Interviewer: The target is a glutaredoxin family protein from Spirulina subsalsa: MKLIFYHKPGCHLCETLAEKLAQLPNLSLELEMRDITTRADWFAAYEYEIPVIAQIVEGEEVVLPRLSPRLPIQQIERMLKKTLRM

The starting binder is an antibody Fv: VH: QVQLVQSGAEVKKPGSSVKVSCKASGGSFSTHPISWVRQAPGQGLEWMGGILALFDKINYAQKFQGRVTITADESTSTAYMELSSLRSEDTAVYYCARDDHDQRIRGFAVWGKGTTVTVSS VL: QSVLTQPPSVSAAPGQKVTISCSGSSSNIGKGRVSWYQQLPGTAPKLLIYDDDLRPSGIPDRFSGSKSGTSATLGITGLQTGDEADYYCGTFYKPLVGTDVFGGGTKLTVL

The two are predicted to dock like this:
């Protein structure tokens, strides 16, 4: 399952969430990392929102509901299974 | 903690220009917009414009379009506001301010101490 | 045209509660995020409230914010003489837009 992950260097919340996503027991995720400081449109969209996760659904980028990096891994996985389009 | 350190007071004649500096220290510069806000004596706050140095994006309030020039020097972490064709109504304290998007603060979290500009003949 | 309207002054006794209103429109408060600033005499403004009702670190919980439709309110409880200041509302919803609208300010007197 491929997801887009918007972040920037030095974002501790981004690092924590990416680590937890890599440890999901029942979902295999591939993260396309997007550094918002490299693109003005990404920065304008997400500078207050990172970390942000999106999925390509029928050719369109769909931003997922916010996942708190503080949540336990099991709760993050449950929330992802609810929202992902497989 | 980021601090914004502004240049000193200025006394100017009508028709001249003034250039105020705002140096960021103790934090990031280019990834946070620097805004300029003025306050005439006994009056309220008035946003003049701002700059995001990372992408060289600049916006001006319509009232000041054509008279204000906002620039940034990333090598010195300093923003500048230049106001031309000064009038007595431009007598004010000029502040620089920024947000803190790293803490998700959507508001002017950090302010300079202000620079007093007096326009008199 | 976006205009934020605040009462020019309010007053209350020490220990009491005061509210300061900020009236706007759908083009500013209705779509933006409201912030509140305290300005003590001779000093720069200080952020009290952002995102309508959140406090930055170091702001006591006797300061509160709320928004309903096109209006916002700053509440201050347990008034102290040190709260005597000017209070400004503003809108903030994009990095470079900043607040192109500040309210005219409200002078709080603690009697």
């Amino acid at each position: 399952m491929k997801l887009i992950f918007y972040h920037k260097p030095g974002c501790h919340l981004c690092e924590t969430l990416a680590e937890k996503l890599a440890q999901l027991p029942n979902l295999s995720l591939e993260l396309e990392m997007r550094d918002i400081t490299t693109r003005a449109d990404w920065f304008a969209a997400y500078e207050y929102e990172i970390p942000v996760i999106a999925q390509i659904v029928e050719g369109e980028e769909v931003v997922l509901p916010r996942l708190s990096p503080r949540l336990p891994i099991q709760q993050i996985e449950r929330m992802l299974k609810k929202t992902l389009r497989m | 903690q980021v601090q914004l350190v502004q240049s000193g007071a200025e006394v100017k004649k009508p028709g001249s220009s003034v250039k105020v500096s705002c140096k960021a220290s103790g934090g990031s510069f280019s990834t946070h917009p620097i805004s300029w806000v003025r306050q005439a004596p006994g009056q309220g706050l008035e946003w003049m414009g701002g700059i995001l140095a990372l992408f060289d994006k600049i916006n001006y309030a319509q009232k000041f379009q054509g008279r204000v020039t906002i620039t940034a020097d990333e090598s010195t972490s300093t923003a500048y506001m230049e106001l031309s064709s000064l009038r007595s109504e431009d007598t004010a304290v000029y502040y620089c301010a920024r947000d803190d998007h790293d803490q998700r603060i959507r508001g002017f979290a950090v302010w300079g101490k202000g620079t007093t500009v007096t326009v008199s003949s | 045209q976006s205009v934020l309207t605040q009462p020019p002054s309010v007053s209350a006794a020490p220990g009491q509660k005061v509210t300061i209103s900020c009236s706007g429109s759908s083009s500013n408060i209705g779509k933006g995020r409201v912030s509140w600033y305290q300005q003590l005499p001779g000093t720069a403004p200080k952020l009290l409230i952002y995102d309508d009702d959140l406090r930055p670190s170091g702001i006591p919980d006797r300061f509160s914010g709320s928004k309903s439709g096109t209006s916002a309110t700053l509440g201050i409880t347990g008034l102290q003489t040190g709260d005597e200041a000017d209070y400004y509302c503003g809108t903030f919803y994009k990095p470079l837009v900043g607040t192109d609208v500040f309210g005219g300010g409200t002078k709080l007197t603690v009697l």

Where do they meet?

Designer: Mainly around the target's Phe43, on a helix, and Tyr48, in the following loop, with charged Lys8, Glu47 and Glu49 nearby. CDR-H2 covers Phe43, while CDR-H3 and CDR-L3 gather around Tyr48. Binder residues are labelled VH or VL, unlabelled ones are the target's, and numbering runs sequentially along each chain. The structures are modelled, and every binding effect is predicted rather than measured.

Interviewer: The first variant has tyrosine in place of VH Leu52, isoleucine in place of VH Leu54 and threonine in place of VH Ile105. Both leucines rest against Phe43, the second also against Thr37, while VH Ile105 grazes Tyr48. Does this do anything to binding?

Designer: Yes, it greatly weakens predicted binding. No reliable bound arrangement emerges, so there are no new contacts to explain why.

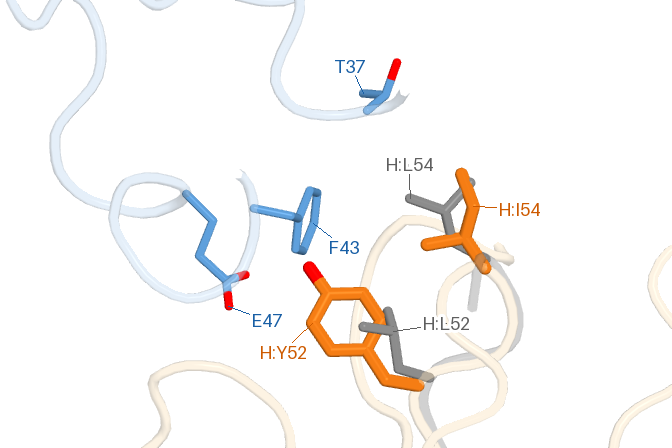
Tyrosine in place of VH Leu52 and isoleucine in place of VH Leu54, overlaid on the starting pose, with old side chains gray, new ones orange, and target Thr37, Phe43 and Glu47 blue. Each close-up shows one of several predicted models, with close polar atoms joined by dashes; the text counts only contacts that most of the models share.

Interviewer: Take tyrosine in place of VH Phe55, tryptophan in place of VH His101 and asparagine in place of VL Pro95. The phenylalanine touches Arg39, Ala40 and Phe43. The histidine meets Lys8, Phe43 and Tyr48 and hydrogen-bonds to Glu47, and the proline touches Tyr48. What is the net effect?

Designer: A large predicted loss, with no dependable pose. Tryptophan may be too bulky there, but its effect isn't isolated.

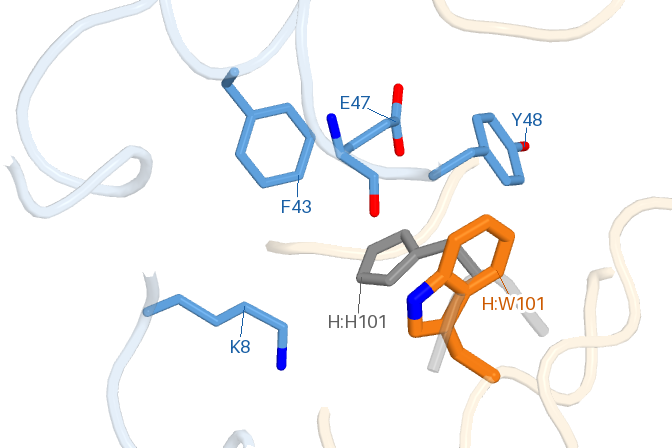
Tryptophan in place of VH His101, overlaid on the starting pose beside Lys8, Phe43, Glu47 and Tyr48.

Interviewer: What happens to affinity with proline in place of VH His101, glycine in place of VL Pro95 and aspartate in place of VH Thr31, a CDR-H1 residue that brushes Phe43?

Designer: Predicted affinity rises, making this the incumbent, the design that further mutations build on. VH Asp31 forms a salt bridge with Lys8 and lies against Phe43. VH Pro101 touches Tyr48, and VL Gly95 makes no lasting contact, but VL Phe92 now reaches Tyr48 and VL Leu96 meets Phe43 and Ala44. The charge pair and a resettled CDR-L3 may outweigh the lost hydrogen bond, though no mutation earns the credit alone.

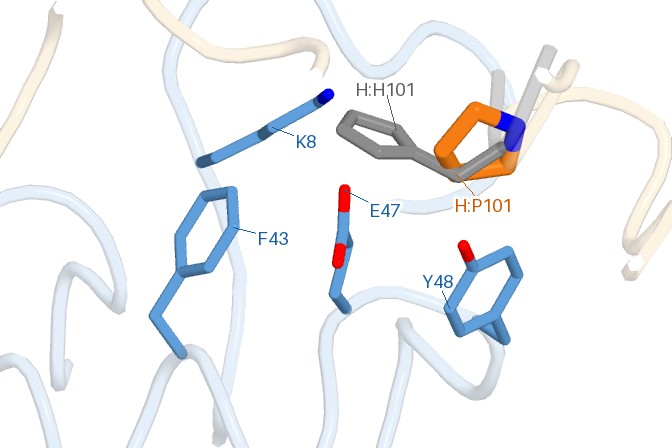
Proline in place of VH His101, with Lys8, Phe43, Glu47 and Tyr48.

Interviewer: Consider leucine in place of VH Phe55, serine in place of VH Arg106 and arginine in place of VL Lys94. The phenylalanine now also touches Thr37, VH Arg106 leans on Tyr48 and pairs with Glu49, and the lysine skims Ala45. Would you expect a looser hold?

Designer: Yes, a far looser one is predicted, and the binder's placement becomes uncertain. Losing both an aromatic ring and a salt bridge is a plausible cause.

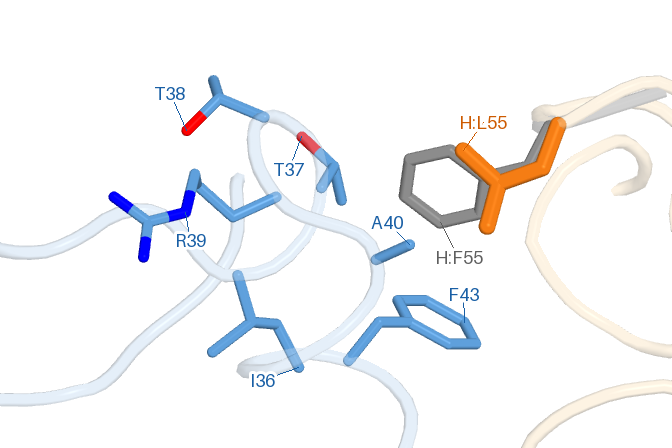
Leucine in place of VH Phe55, overlaid on the incumbent's pose near Thr37, Arg39, Ala40 and Phe43.

Interviewer: VH Arg104 hydrogen-bonds to the backbone of Tyr48, Glu49 and Ile50 and rests on Tyr48, near the similarly charged Arg66. Does binding change with valine in its place, tyrosine in place of VH Leu54 and phenylalanine in place of VH Ile105?

Designer: Yes, modelled binding weakens sharply, leaving no trustworthy pose. Valine's side chain cannot make those hydrogen bonds, although the added rings could also crowd the site.

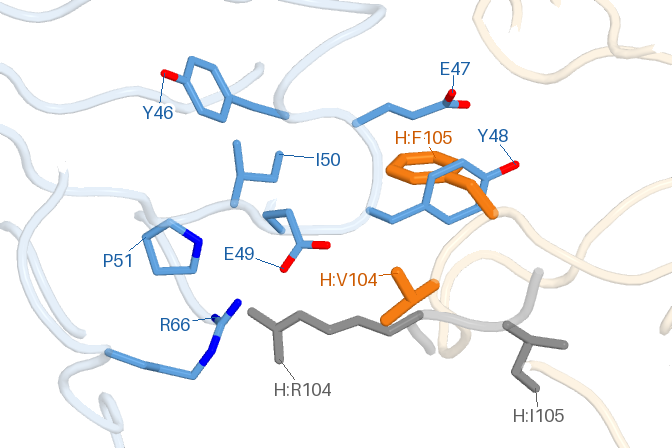
Valine in place of VH Arg104 and phenylalanine in place of VH Ile105, overlaid on the incumbent's pose near Tyr48, Glu49 and Ile50.

Interviewer: What is the net result of isoleucine in place of VH Asp31, phenylalanine in place of VH Leu54 and asparagine in place of VL Leu96? All the outgoing residues touch Phe43, and the aspartate pairs with Lys8.

Designer: A large loss in computed binding, without a settled pose. Giving up the salt bridge while disturbing the nonpolar cover on Phe43 could account for it.

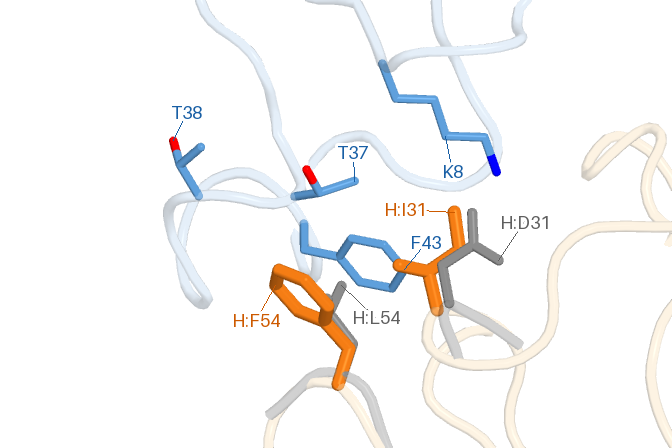
Isoleucine in place of VH Asp31 and phenylalanine in place of VH Leu54, overlaid on the incumbent's pose near Lys8, Thr37 and Phe43.

Interviewer: What does glycine in place of VH Arg104, the residue bonded to the target loop's backbone, do to affinity on its own?

Designer: It reduces predicted affinity. Glycine keeps no stable contact, which suggests that arginine's hydrogen bonds and packing outweigh any repulsion from Arg66.

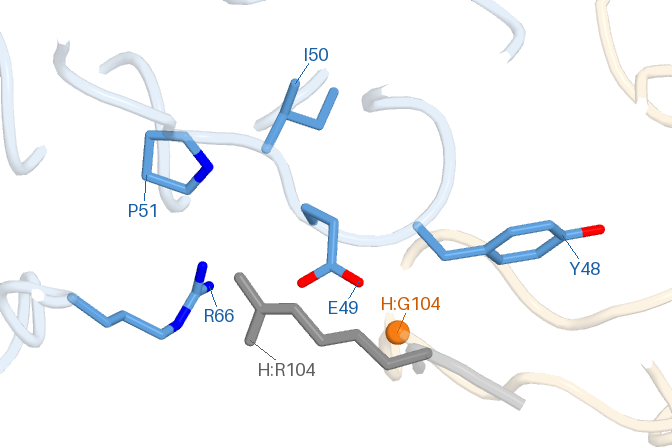
Glycine in place of VH Arg104, with Tyr48, Glu49, Ile50 and Arg66.

Interviewer: Does glutamine in place of VH Leu54, which spans Thr37 and Phe43, make a better or a worse binder?

Designer: A worse one, by prediction. Glutamine still touches Thr37 and adds a hydrogen bond to its backbone, but loses Phe43. A polar group must shed water to form such a bond, so the gain probably doesn't repay the lost hydrophobic contact.

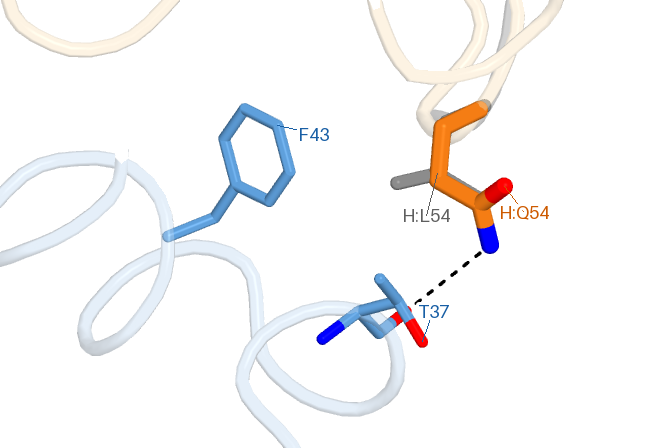
Glutamine in place of VH Leu54, with Thr37 and Phe43.

Interviewer: Would aspartate in place of VH Arg104, along the loop backbone and near positive Arg66, loosen the hold?

Designer: Yes, the modelled hold loosens greatly, and no clear pose remains. Aspartate might seem to suit Arg66, but it is short and cannot donate hydrogen bonds to backbone carbonyls, which likely matters more.

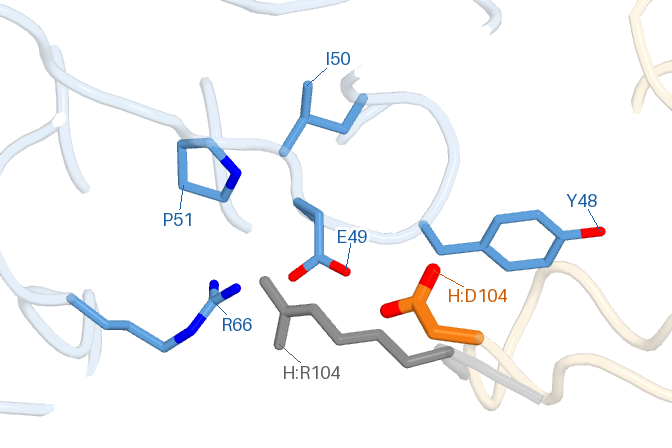
Aspartate in place of VH Arg104, overlaid on the incumbent's pose near Tyr48, Glu49, Ile50 and Arg66.

Interviewer: Combine leucine in place of VH Phe55, serine in place of VH Pro101 and lysine in place of VH Arg104. The phenylalanine sits on the helical patch, and the other outgoing residues on Tyr48. Is binding affected?

Designer: Yes, it is predicted to be much weaker, with no convincing placement. Lysine keeps the charge without arginine's broad hydrogen-bonding group, but either companion mutation could be responsible.

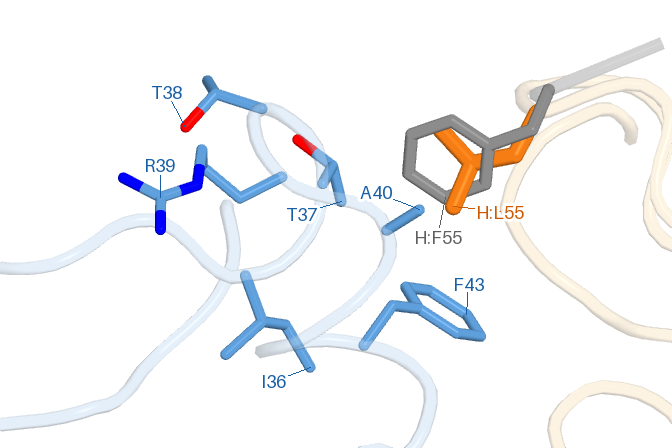
Leucine in place of VH Phe55, with Thr37, Arg39, Ala40 and Phe43.

Interviewer: On balance, what comes of histidine in place of VH Leu52, glutamine in place of VH Pro101 and tryptophan in place of VH Arg104? That replaces partners of both Phe43 and Tyr48.

Designer: A heavy predicted loss. The bound geometry is too uncertain to assign a cause, though tryptophan is unlikely to reproduce arginine's backbone bonds.

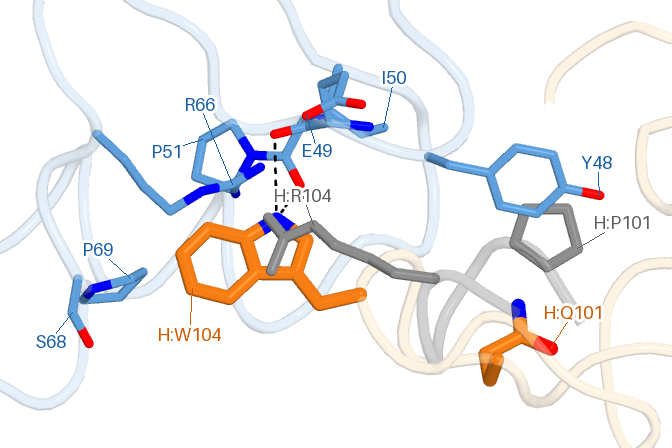
Tryptophan in place of VH Arg104 and glutamine in place of VH Pro101, with Tyr48, Glu49, Ile50 and Arg66.

Interviewer: VH Asp99 touches and hydrogen-bonds to Tyr48, close to negative Glu47, and VH Asp102 pairs with Lys8. How does affinity respond to tyrosine in place of VH Asp99, tyrosine in place of VH Pro101 and phenylalanine in place of VH Asp102?

Designer: Computed affinity falls steeply, and the pose is unresolved. The rings may overfill this part of CDR-H3, and phenylalanine cannot keep the salt bridge.

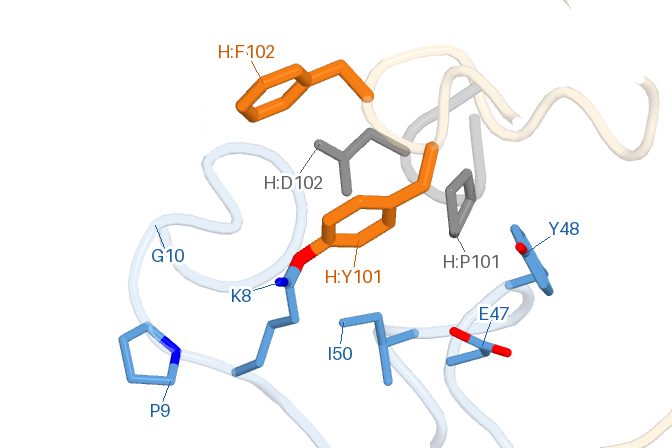
Tyrosine in place of VH Pro101 and phenylalanine in place of VH Asp102, with Lys8, Glu47 and Tyr48.

Interviewer: Is the binder better or worse with proline in place of VL Gly98, a CDR-L3 residue with no consistent target contact?

Designer: It is predicted to be better, and becomes the incumbent. The proline only grazes Tyr48, while VL Lys94 comes to rest on that tyrosine and VL Phe92 leaves it. Proline restricts the backbone, so the benefit may come from shaping the loop.

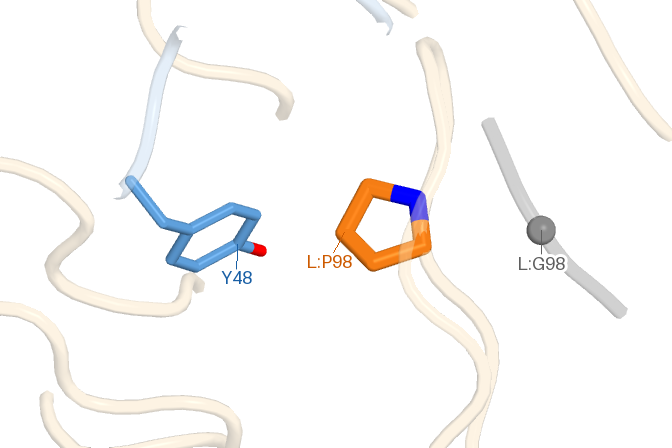
Proline in place of VL Gly98, with Tyr48.

Interviewer: In this incumbent, VH Arg104 still bonds to the backbone from Tyr48 to Ile50. Would you expect asparagine in its place to loosen the hold?

Designer: Yes, the predicted hold is far weaker, with no reliable pose. Asparagine can donate hydrogen bonds, but probably lacks the reach and charge this position needs.

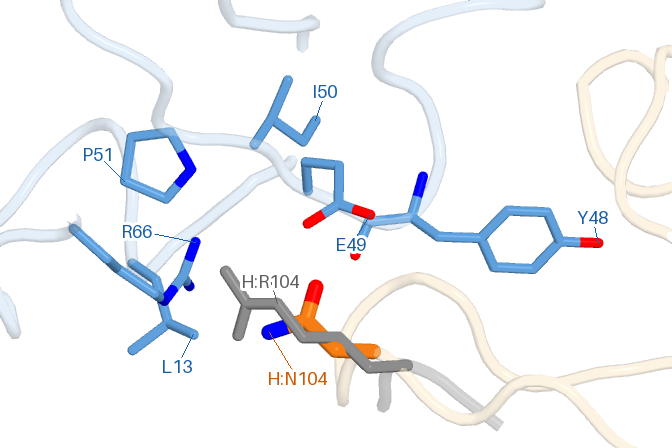
Asparagine in place of VH Arg104, with Tyr48, Glu49, Ile50 and Arg66.

Interviewer: Take alanine in place of VH Pro33, glycine in place of VH Asp99 and glutamate in place of VH Asp102. The proline, in CDR-H1, has no lasting contact, and the aspartates engage Tyr48 and Lys8 respectively. Does binding change at all?

Designer: Yes, predicted binding strengthens, and these mutations are kept. VH Glu102 preserves the Lys8 salt bridge, while neither VH Ala33 nor VH Gly99 steadily touches the target. A hydrogen bond to Tyr48 is lost, so the contacts don't explain the gain.

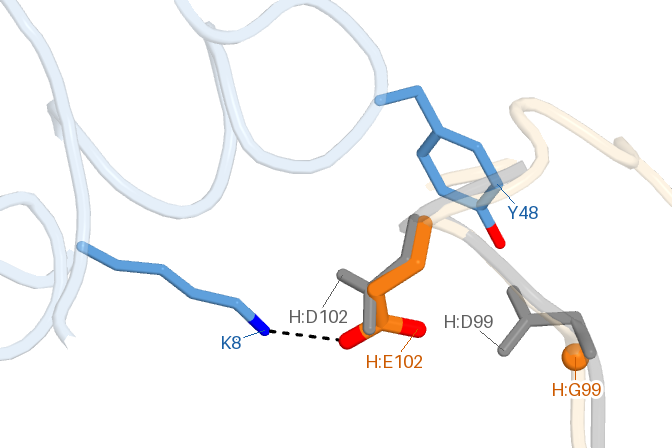
Glutamate in place of VH Asp102 and glycine in place of VH Asp99, with Lys8 and Tyr48.

Interviewer: Which design is best overall?

Designer: That last variant, which carries VH Asp31, VH Ala33, VH Gly99, VH Pro101, VH Glu102, VL Gly95 and VL Pro98: VH: QVQLVQSGAEVKKPGSSVKVSCKASGGSFSDHAISWVRQAPGQGLEWMGGILALFDKINYAQKFQGRVTITADESTSTAYMELSSLRSEDTAVYYCARGDPEQRIRGFAVWGKGTTVTVSS VL: QSVLTQPPSVSAAPGQKVTISCSGSSSNIGKGRVSWYQQLPGTAPKLLIYDDDLRPSGIPDRFSGSKSGTSATLGITGLQTGDEADYYCGTFYKGLVPTDVFGGGTKLTVL

It is predicted to bind far better than the start, with moderate confidence in the modelled interface.

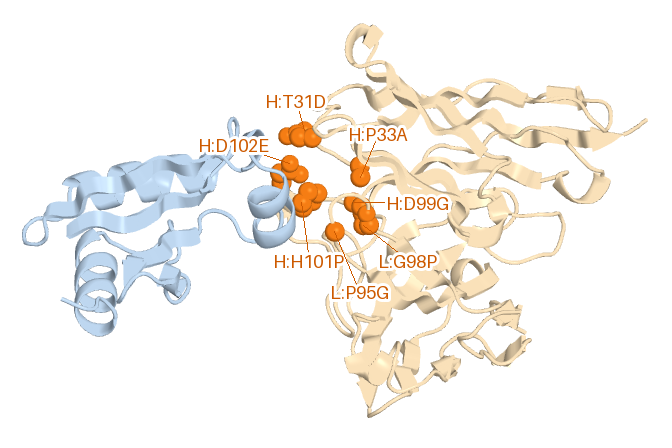
The whole final complex, with the target pale blue, the binder pale orange and side chains that differ from the start as orange spheres.

Interviewer: So what does this target want from a binder?

Designer: The predictions favor nonpolar cover around Phe43, supplied by VH Leu52, VH Leu54, VH Phe55 and VL Leu96. Of these, only VH Leu54 is changed alone, so the case for the others is less direct.

At the Tyr48 loop, they most clearly favor VH Arg104 bonding to the backbone, since glycine, aspartate and asparagine each fare worse. VH Arg106 pairs with Glu49 and joins compact VH Pro101 and VL Lys94 around Tyr48. That lysine also hydrogen-bonds to the backbone of Ala44, and VL Pro98 may help shape its loop. Acidic side chains, VH Asp31 and VH Glu102, complement Lys8.

They argue against replacing VH Arg104 or trading Phe43 contact for a polar bond. Less certainly, because those mutations come in groups, they also disfavor removing the salt bridges or adding bulky aromatics to CDR-H2 and CDR-H3.